# A minibinder against a thioredoxin fold protein

The starting design was an 81-residue helical minibinder, modelled against a thioredoxin fold domain-containing protein from Candidatus Methanomethylicaceae.

Target sequence: MSASIVDVSDKDFESLLDRNPIVVVEFWDPWCSICSEMAPVYEELAKKHRSEAVFAKLNMRENRKKPDEYEVYVTPTFIIFKDGREVQRLGGLIEPEKLEEELVGRIHSP

Starting design: MSEGGRHYTRRGVRRMLKHALMFVDAQLPPEAQAGTKARLRELAEKSVDKALAFLEEEAEKHGLNPEFVKDFLERMAEVAQ

Structure prediction before any mutation:
């Protein structure tokens, strides 16, 4: 488990969003090899921006309600939440620069 | 619409296809994406079961974990209903 990235579940998903202005959630699956490739990228991003956003991951094999609610079926999917609302999502093998660019844009935007 | 004991709706098929195309973009190598997506669109017009079977075959051909693929496809069959 990464110290910079928190595990979130169906049960505590809403409270995580309620307590934190900017949250990034990776929807992932332990059998998804692309998720494994993205792990160090996501960890580095989380370390760099932890004073500005909360970074979380949700295991889709163990949690079925929130993925269905957000219509997330493809992993990895990263959703950026601002003030409890989804403002962006990105999926697949994403270049680190693109994920960071979207995050920084949402941090500094109203 | 019934296929293999399931009842698919046109709206559900469009939703299923949307996510299947996203799966291709996320999981398959870039050189396989366009051809796979074109075939999925073609097959989904005729048969959801054939479209999903084709995607299963393509995903496994490119080395994706069979359990991962099967779980996705089961969800897609549900979405299509």
């Amino acid at each position: 488990m990464s110290a910079s990235i928190v595990d979130v579940s169906d049960k505590d998903f809403e409270s995580l969003l309620d307590r934190n202005p900017i949250v990034v959630v990776e929807f992932w699956d332990p059998w998804c090899s692309i998720c494994s490739e993205m792990a160090p990228v996501y960890e580095e991003l989380a370390k760099k921006h932890r004073s500005e956003a909360v970074f979380a991951k949700l295991n889709m094999r163990e949690n079925r309600k929130k993925p269905d609610e957000y219509e997330v079926y493809v992993t990895p999917t990263f959703i950026i939440f601002k003030d409890g609302r989804e403002v962006q999502r990105l999926g697949g093998l994403i270049e680190p620069e693109k994920l960071e660019e979207e995050l920084v844009g949402r941090i500094h935007s109203p | 619409m019934s296929e293999g004991g399931r009842h698919y709706t046109r709206r559900g098929v469009r939703r299923m296809l949307k996510h299947a195309l996203m799966f291709v973009d996320a999981q398959l190598p870039p050189e396989a994406q366009a051809g796979t997506k074109a075939r999925l669109r073609e097959l989904a017009e005729k048969s959801v079961d054939k479209a999903l079977a084709f995607l299963e075959e393509e995903a496994e051909k490119h080395g994706l974990n069979p359990e991962f693929v099967k779980d996705f496809l089961e969800r897609m069959a549900e979405v299509a209903q």

The binder laid helices 1 and 4 across a target surface made mostly of loops. On helix 1, Arg15 formed a salt bridge with target Glu71, His19 rested on Glu71 and Tyr73, and Gln27 hydrogen-bonded to the backbone of Thr75. Binder loop residue Asn65 touched target Trp31. On helix 4, Phe68 covered target Asp29, Trp31 and Cys32, Asp71 paired with target Arg64, and Phe72, Arg75, Met76 and Val79 gathered around target Tyr73.

All structures and binding changes were computed, and none was checked by measurement. Each design was made from, and compared with, the best one so far, called the reference.

## Helix 1 beside target Val74 and Thr75

With binder alanine 26 changed to histidine, the reference was predicted to remain the better binder. Ala26 had only grazed target Ile34, Val74, Thr75, Gly92 and Leu93, whereas the histidine pressed against Val74, Gly91 and Gly92. Closer contact brought no benefit, perhaps because a ring crowded the exposed backbone of the glycines.

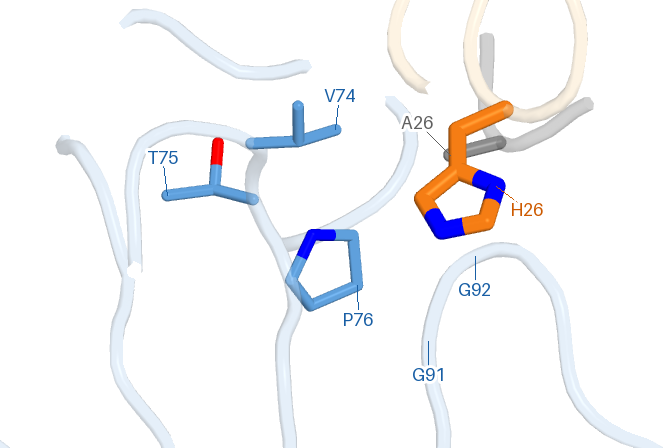
Alanine 26 to histidine, with the old side chain in gray, the new one in orange, and target residues including Val74, Gly91 and Gly92 in blue. Here and below, any dashes link polar atoms that lie close in one sampled model; the description keeps to bonds found in a majority of the models.

The glutamine 27 to threonine design looked like a far worse binder than the reference in the prediction. Gln27 had reached the backbone of target Thr75, and without it the binder could not be placed reliably. Threonine is also polar, but was probably too short to make that hydrogen bond.

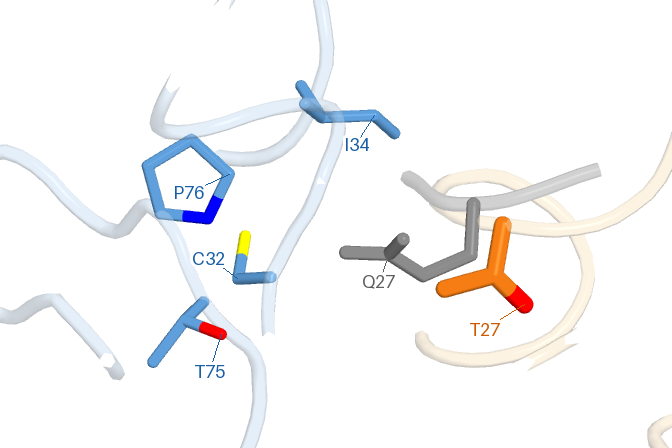
Glutamine 27 to threonine, beside target Cys32, Ile34 and Thr75.

Taken together, alanine 26 to leucine, asparagine 65 to phenylalanine, phenylalanine 68 to leucine and arginine 75 to lysine appeared to disfavor predicted binding heavily. No dependable model of the complex emerged. The edits altered residues lying on target Trp31 and removed the arginine that had hydrogen-bonded to the backbone of target Met60, so the loss could not be assigned to any one of them.

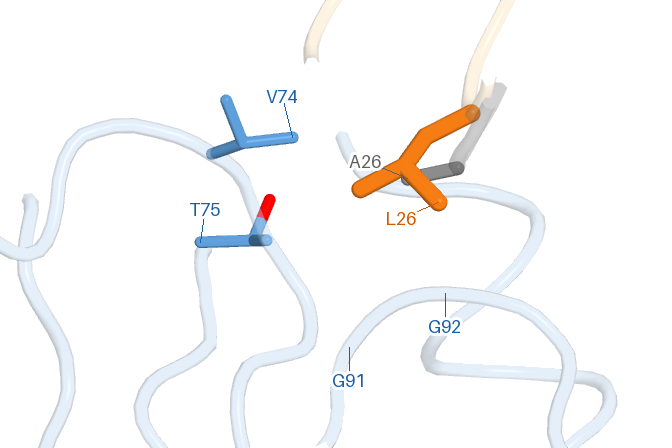
Alanine 26 to leucine, near target Val74, Thr75, Gly91 and Gly92.

## The patch around target Trp31 and its surroundings

Following glutamate 67 to tyrosine, the binder was expected to bind about as strongly as before, and the edit was not kept. Glu67, on helix 4, had only brushed target Arg61. The tyrosine lay against target Trp31, and binder Asp71 gained a salt bridge with Arg61. These added contacts did not explain why the outcome was neutral.

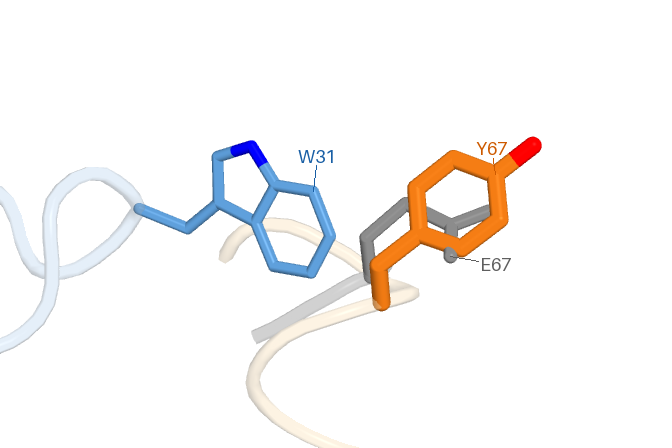
Glutamate 67 to tyrosine, with target Trp31.

The design combining histidine 19 to arginine, glutamine 27 to asparagine, phenylalanine 68 to arginine and aspartate 71 to glutamate showed much poorer predicted binding. Its position on the target was uncertain. Two rings that had rested on the target became flexible, charged chains, and the amide that had reached target Thr75 was shortened. Any of these changes could have contributed.

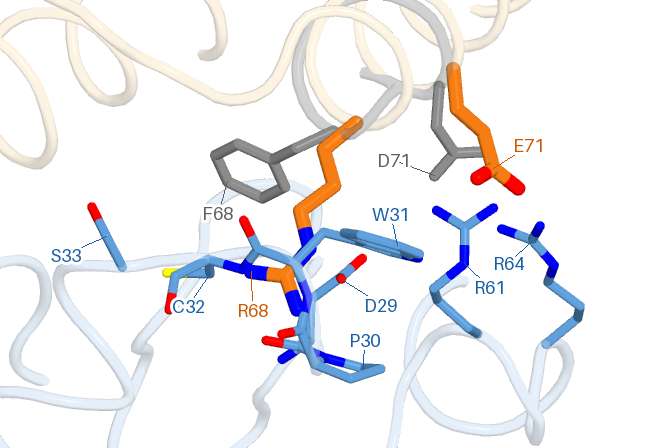
Phenylalanine 68 to arginine and aspartate 71 to glutamate, laid onto the earlier design's pose near target Asp29, Trp31, Arg61 and Arg64.

Computed binding after phenylalanine 68 to arginine alone was far worse than that of the reference. The phenyl ring had covered target Asp29, Trp31 and Cys32, and replacing it was enough to leave the binding mode unresolved. Although Asp29 offered an opposite charge, the tryptophan and cysteine apparently needed a flat, largely nonpolar partner.

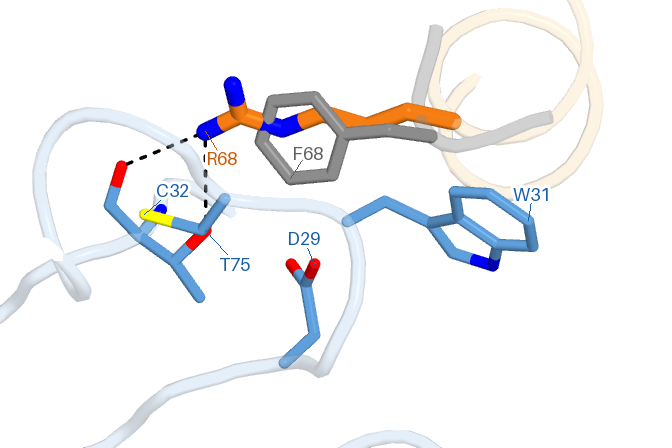
Phenylalanine 68 to arginine, among target Asp29, Trp31, Cys32 and Thr75.

Changing asparagine 65 to aspartate left the reference as the better predicted binder. The loop residue still touched target Trp31, and binder Asp71 picked up contact with target Arg61. Since aspartate and asparagine have nearly the same shape, the cost may have come from the added negative charge or the loss of the amide's hydrogen-bond donor.

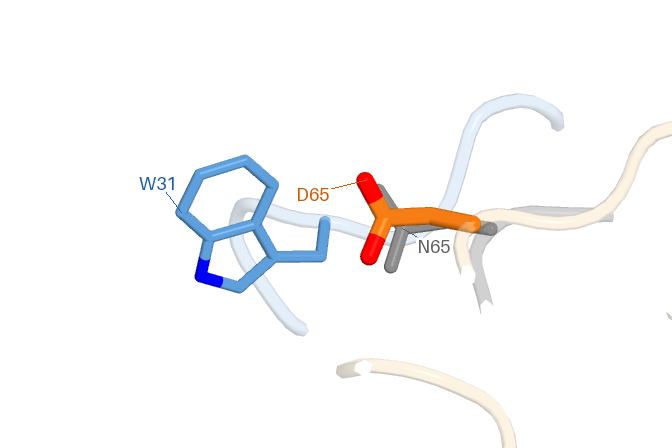
Asparagine 65 to aspartate, next to target Trp31.

## Across the faces of helices 1 and 4

The design with arginine 15 to leucine, phenylalanine 23 to leucine, aspartate 71 to proline and phenylalanine 72 to isoleucine looked like a much weaker binder when modelled. It had no well-defined placement. The edits took away the salt-bridge partners of target Glu71 and Arg64, along with the ring that had sat on target Tyr73 and Val74. Proline, which lacks a backbone amide hydrogen, may also have distorted helix 4.

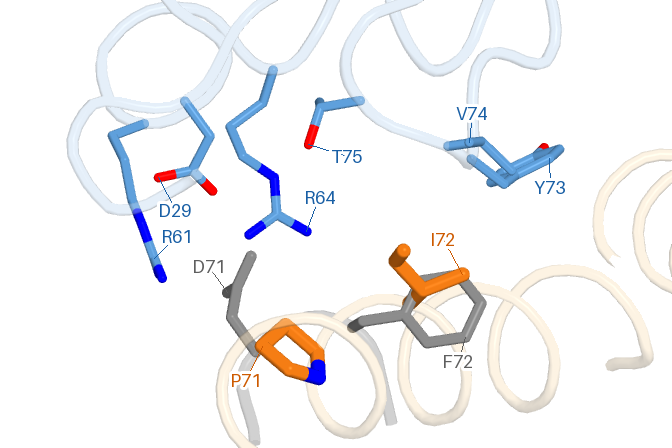
Phenylalanine 72 to isoleucine and aspartate 71 to proline, with target Arg64, Tyr73 and Val74.

As a group, arginine 15 to asparagine, phenylalanine 23 to tryptophan, glutamine 27 to isoleucine and phenylalanine 68 to valine were predicted to disfavor binding strongly. The complex was too uncertain to show new contacts. Asparagine could not replace the charge facing target Glu71, nor isoleucine the side-chain hydrogen bond to target Thr75, and valine offered Trp31 little surface. Their separate effects remained unknown.

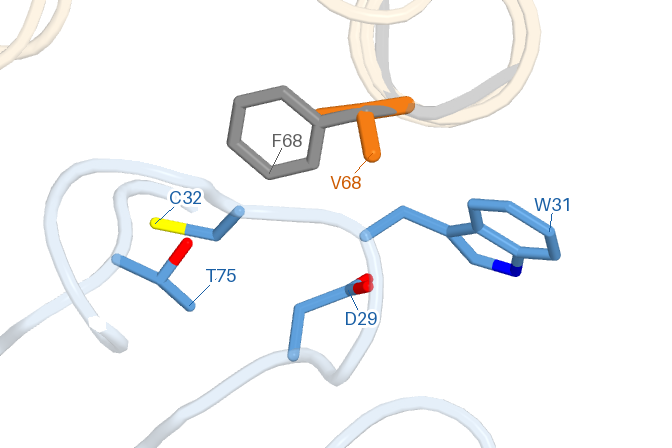
Phenylalanine 68 to valine, laid onto the earlier design's pose beside target Asp29, Trp31 and Cys32.

Following phenylalanine 68 to leucine alone, the binder was predicted to bind more weakly. Leucine stayed against target Trp31 and Cys32 but no longer reached Asp29. Binder Asp71 also lost its close approach to the like-charged Asp29, without making up the difference. A smaller nonpolar side chain seemed able to hold the binder in place while covering the patch less well than a ring.

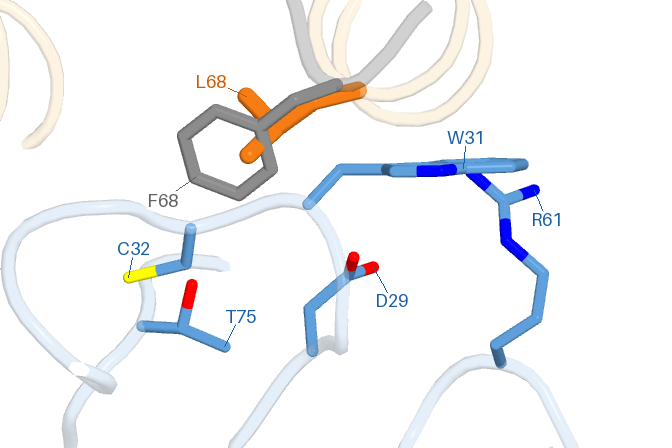
Phenylalanine 68 to leucine, with target Asp29, Trp31 and Cys32.

The design carrying methionine 22 to leucine, phenylalanine 68 to valine, aspartate 71 to leucine and arginine 75 to phenylalanine showed far poorer computed binding. No trustworthy arrangement on the target was found. Besides shrinking position 68, the edits put nonpolar groups where the binder had met target Arg64 and the Met60 backbone, plausibly leaving those polar groups without partners.

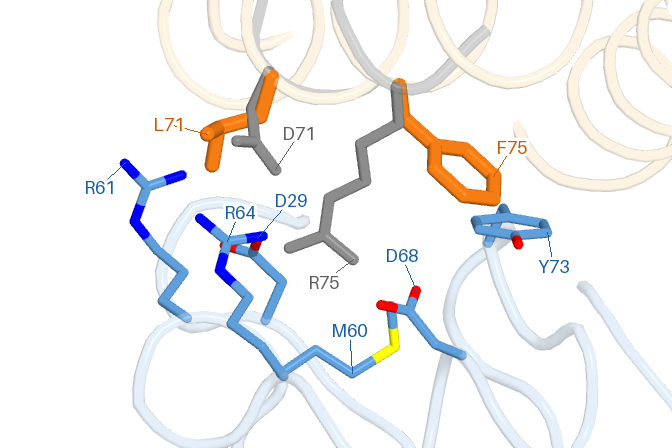
Arginine 75 to phenylalanine and aspartate 71 to leucine, laid onto the earlier design's pose near target Met60, Arg64 and Tyr73.

## The residues flanking target Thr75

Predicted binding after alanine 26 to threonine was far worse than that of the reference. The threonine sat against target Gly92, while binder Phe68 lost contact with target Asp29 and binder Asp71 gained a salt bridge with target Arg61. Threonine fared worse than the larger histidine, so size was not the whole explanation. Branching next to the backbone may have strained helix 1 or shifted the binder at this close approach.

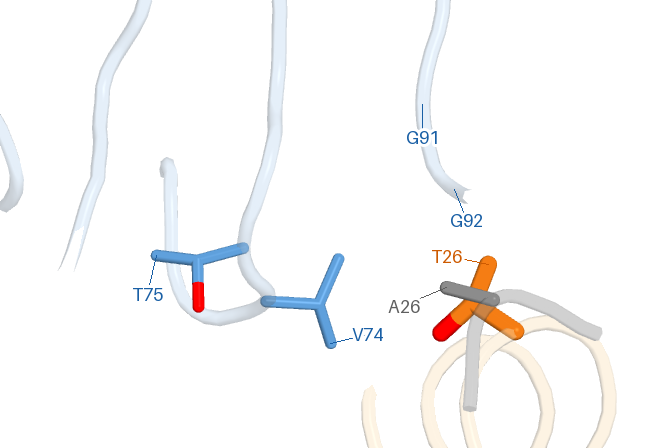
Alanine 26 to threonine, facing target Val74, Thr75, Gly91 and Gly92.

With phenylalanine 68 changed to tyrosine, the reference was outperformed in predicted binding, and this design took its place. The ring kept its contacts with target Asp29, Trp31 and Cys32, and the tyrosine added a hydrogen bond to target Thr75. Binder Asp71 also came against target Arg61. The gain probably arose because the hydroxyl found a polar partner at no cost to the aromatic packing.

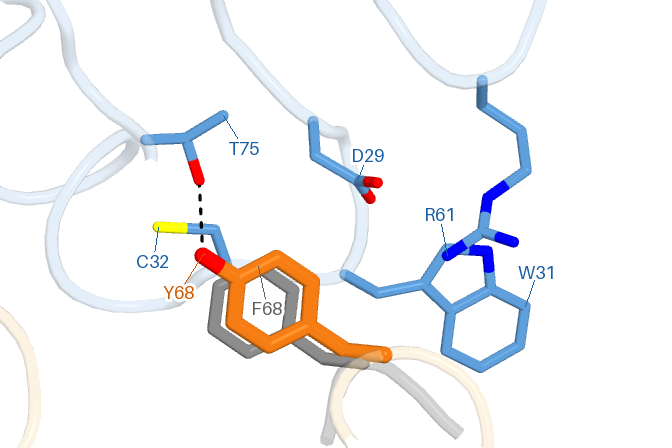
Phenylalanine 68 to tyrosine, among target Asp29, Trp31, Cys32 and Thr75.

The glutamine 27 to histidine design looked like a better binder than the Tyr68 reference in the prediction, and it was carried forward. Histidine preserved the hydrogen bond to the backbone of target Thr75 and also leaned on target Ile34. Its ring combines hydrogen-bonding nitrogens with a flat face, which likely suited a spot where exposed backbone lay beside a hydrophobic side chain.

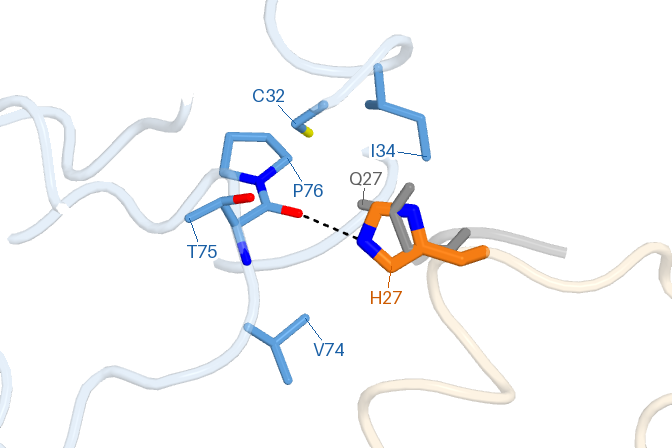
Glutamine 27 to histidine, beside target Cys32, Ile34 and Thr75.

## Outside the contact surface

Made together, glycine 4 to asparagine, alanine 20 to leucine, leucine 64 to valine and alanine 77 to arginine appeared to favor predicted binding, and all four joined the reference. None of these positions had a consistent contact with the target before or after, so the contacts did not explain the gain. An effect on the binder's own packing or loop shape was possible, but no edit could be credited individually.

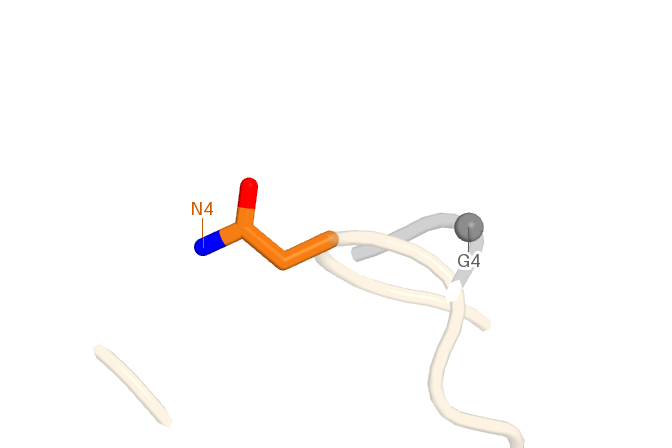
Glycine 4 to asparagine, with the old binder laid onto the new pose and no target residue near enough to draw.

## Around target Tyr73

Following methionine 76 to arginine, the binder was expected to bind far more weakly than the reference. Met76 had lain against target Tyr73, and the arginine design could not be positioned with any certainty. A charged group was probably hard to accommodate among the nonpolar side chains surrounding that ring.

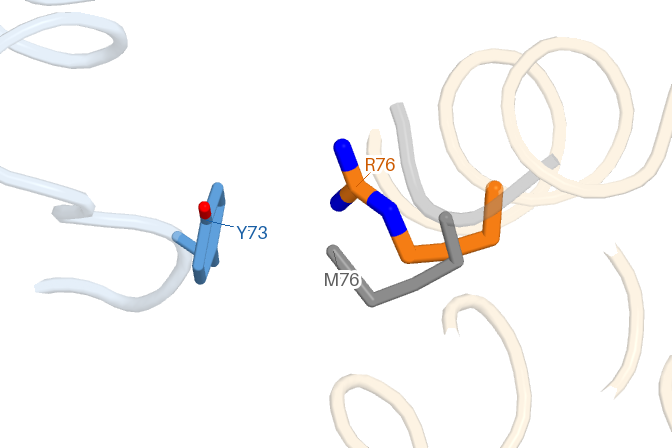
Methionine 76 to arginine, next to target Tyr73.

The histidine 19 to valine design showed poorer predicted binding than the reference. His19 had spanned target Glu71 and Tyr73, whereas valine touched only Tyr73. The shorter, nonpolar side chain seemed to serve the aromatic ring while offering nothing to the glutamate.

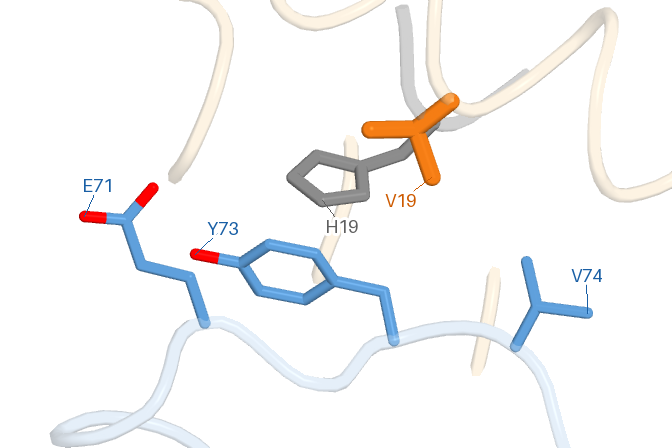
Histidine 19 to valine, with target Glu71, Tyr73 and Val74.

## The interface as a whole

The best design carried phenylalanine 68 to tyrosine and glutamine 27 to histidine, together with the jointly introduced Asn4, Leu20, Val64 and Arg77. It was predicted to bind far better than the starting design, and its interface was modelled with confidence.

Final design: MSENGRHYTRRGVRRMLKHLLMFVDAHLPPEAQAGTKARLRELAEKSVDKALAFLEEEAEKHGVNPEYVKDFLERMREVAQ

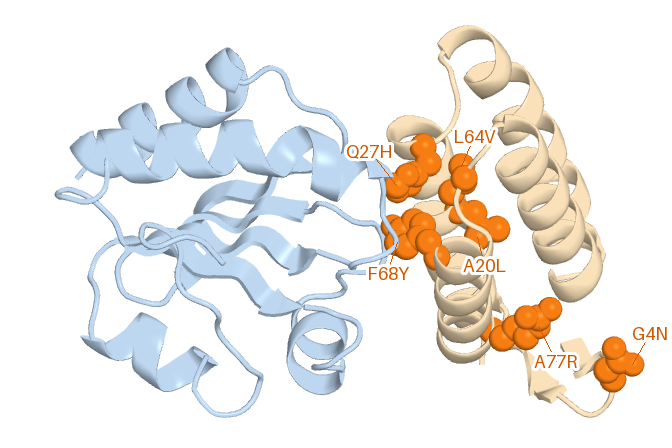
The whole final complex, with the target in pale blue, the binder in pale orange, and side chains that differ from the start as orange spheres.

The predictions favored an aromatic ring at binder position 68 over target Trp31 and Cys32, best of all a tyrosine, which in the final model hydrogen-bonded to both the side chain and backbone of target Thr75. At position 27 they favored a side chain able to hydrogen-bond to that same backbone, with histidine adding contact to Ile34. Alanine was preferred at 26, neutral asparagine at 65, histidine at 19 and methionine at 76. Binder Phe72, Arg75 and Val79 completed the cluster around target Tyr73, and binder Arg15 and Asp71 supplied salt bridges, though none of these five was edited alone.

The predictions argued against arginine at 68 or 76, a smaller aliphatic side chain at 68 or 19, a short branched one at 27, added bulk or branching at 26, and a negative charge at 65. Every design that replaced several contact residues at once fared far worse. At the interface, the predicted gains came from edits that kept an existing interaction and added another beside it.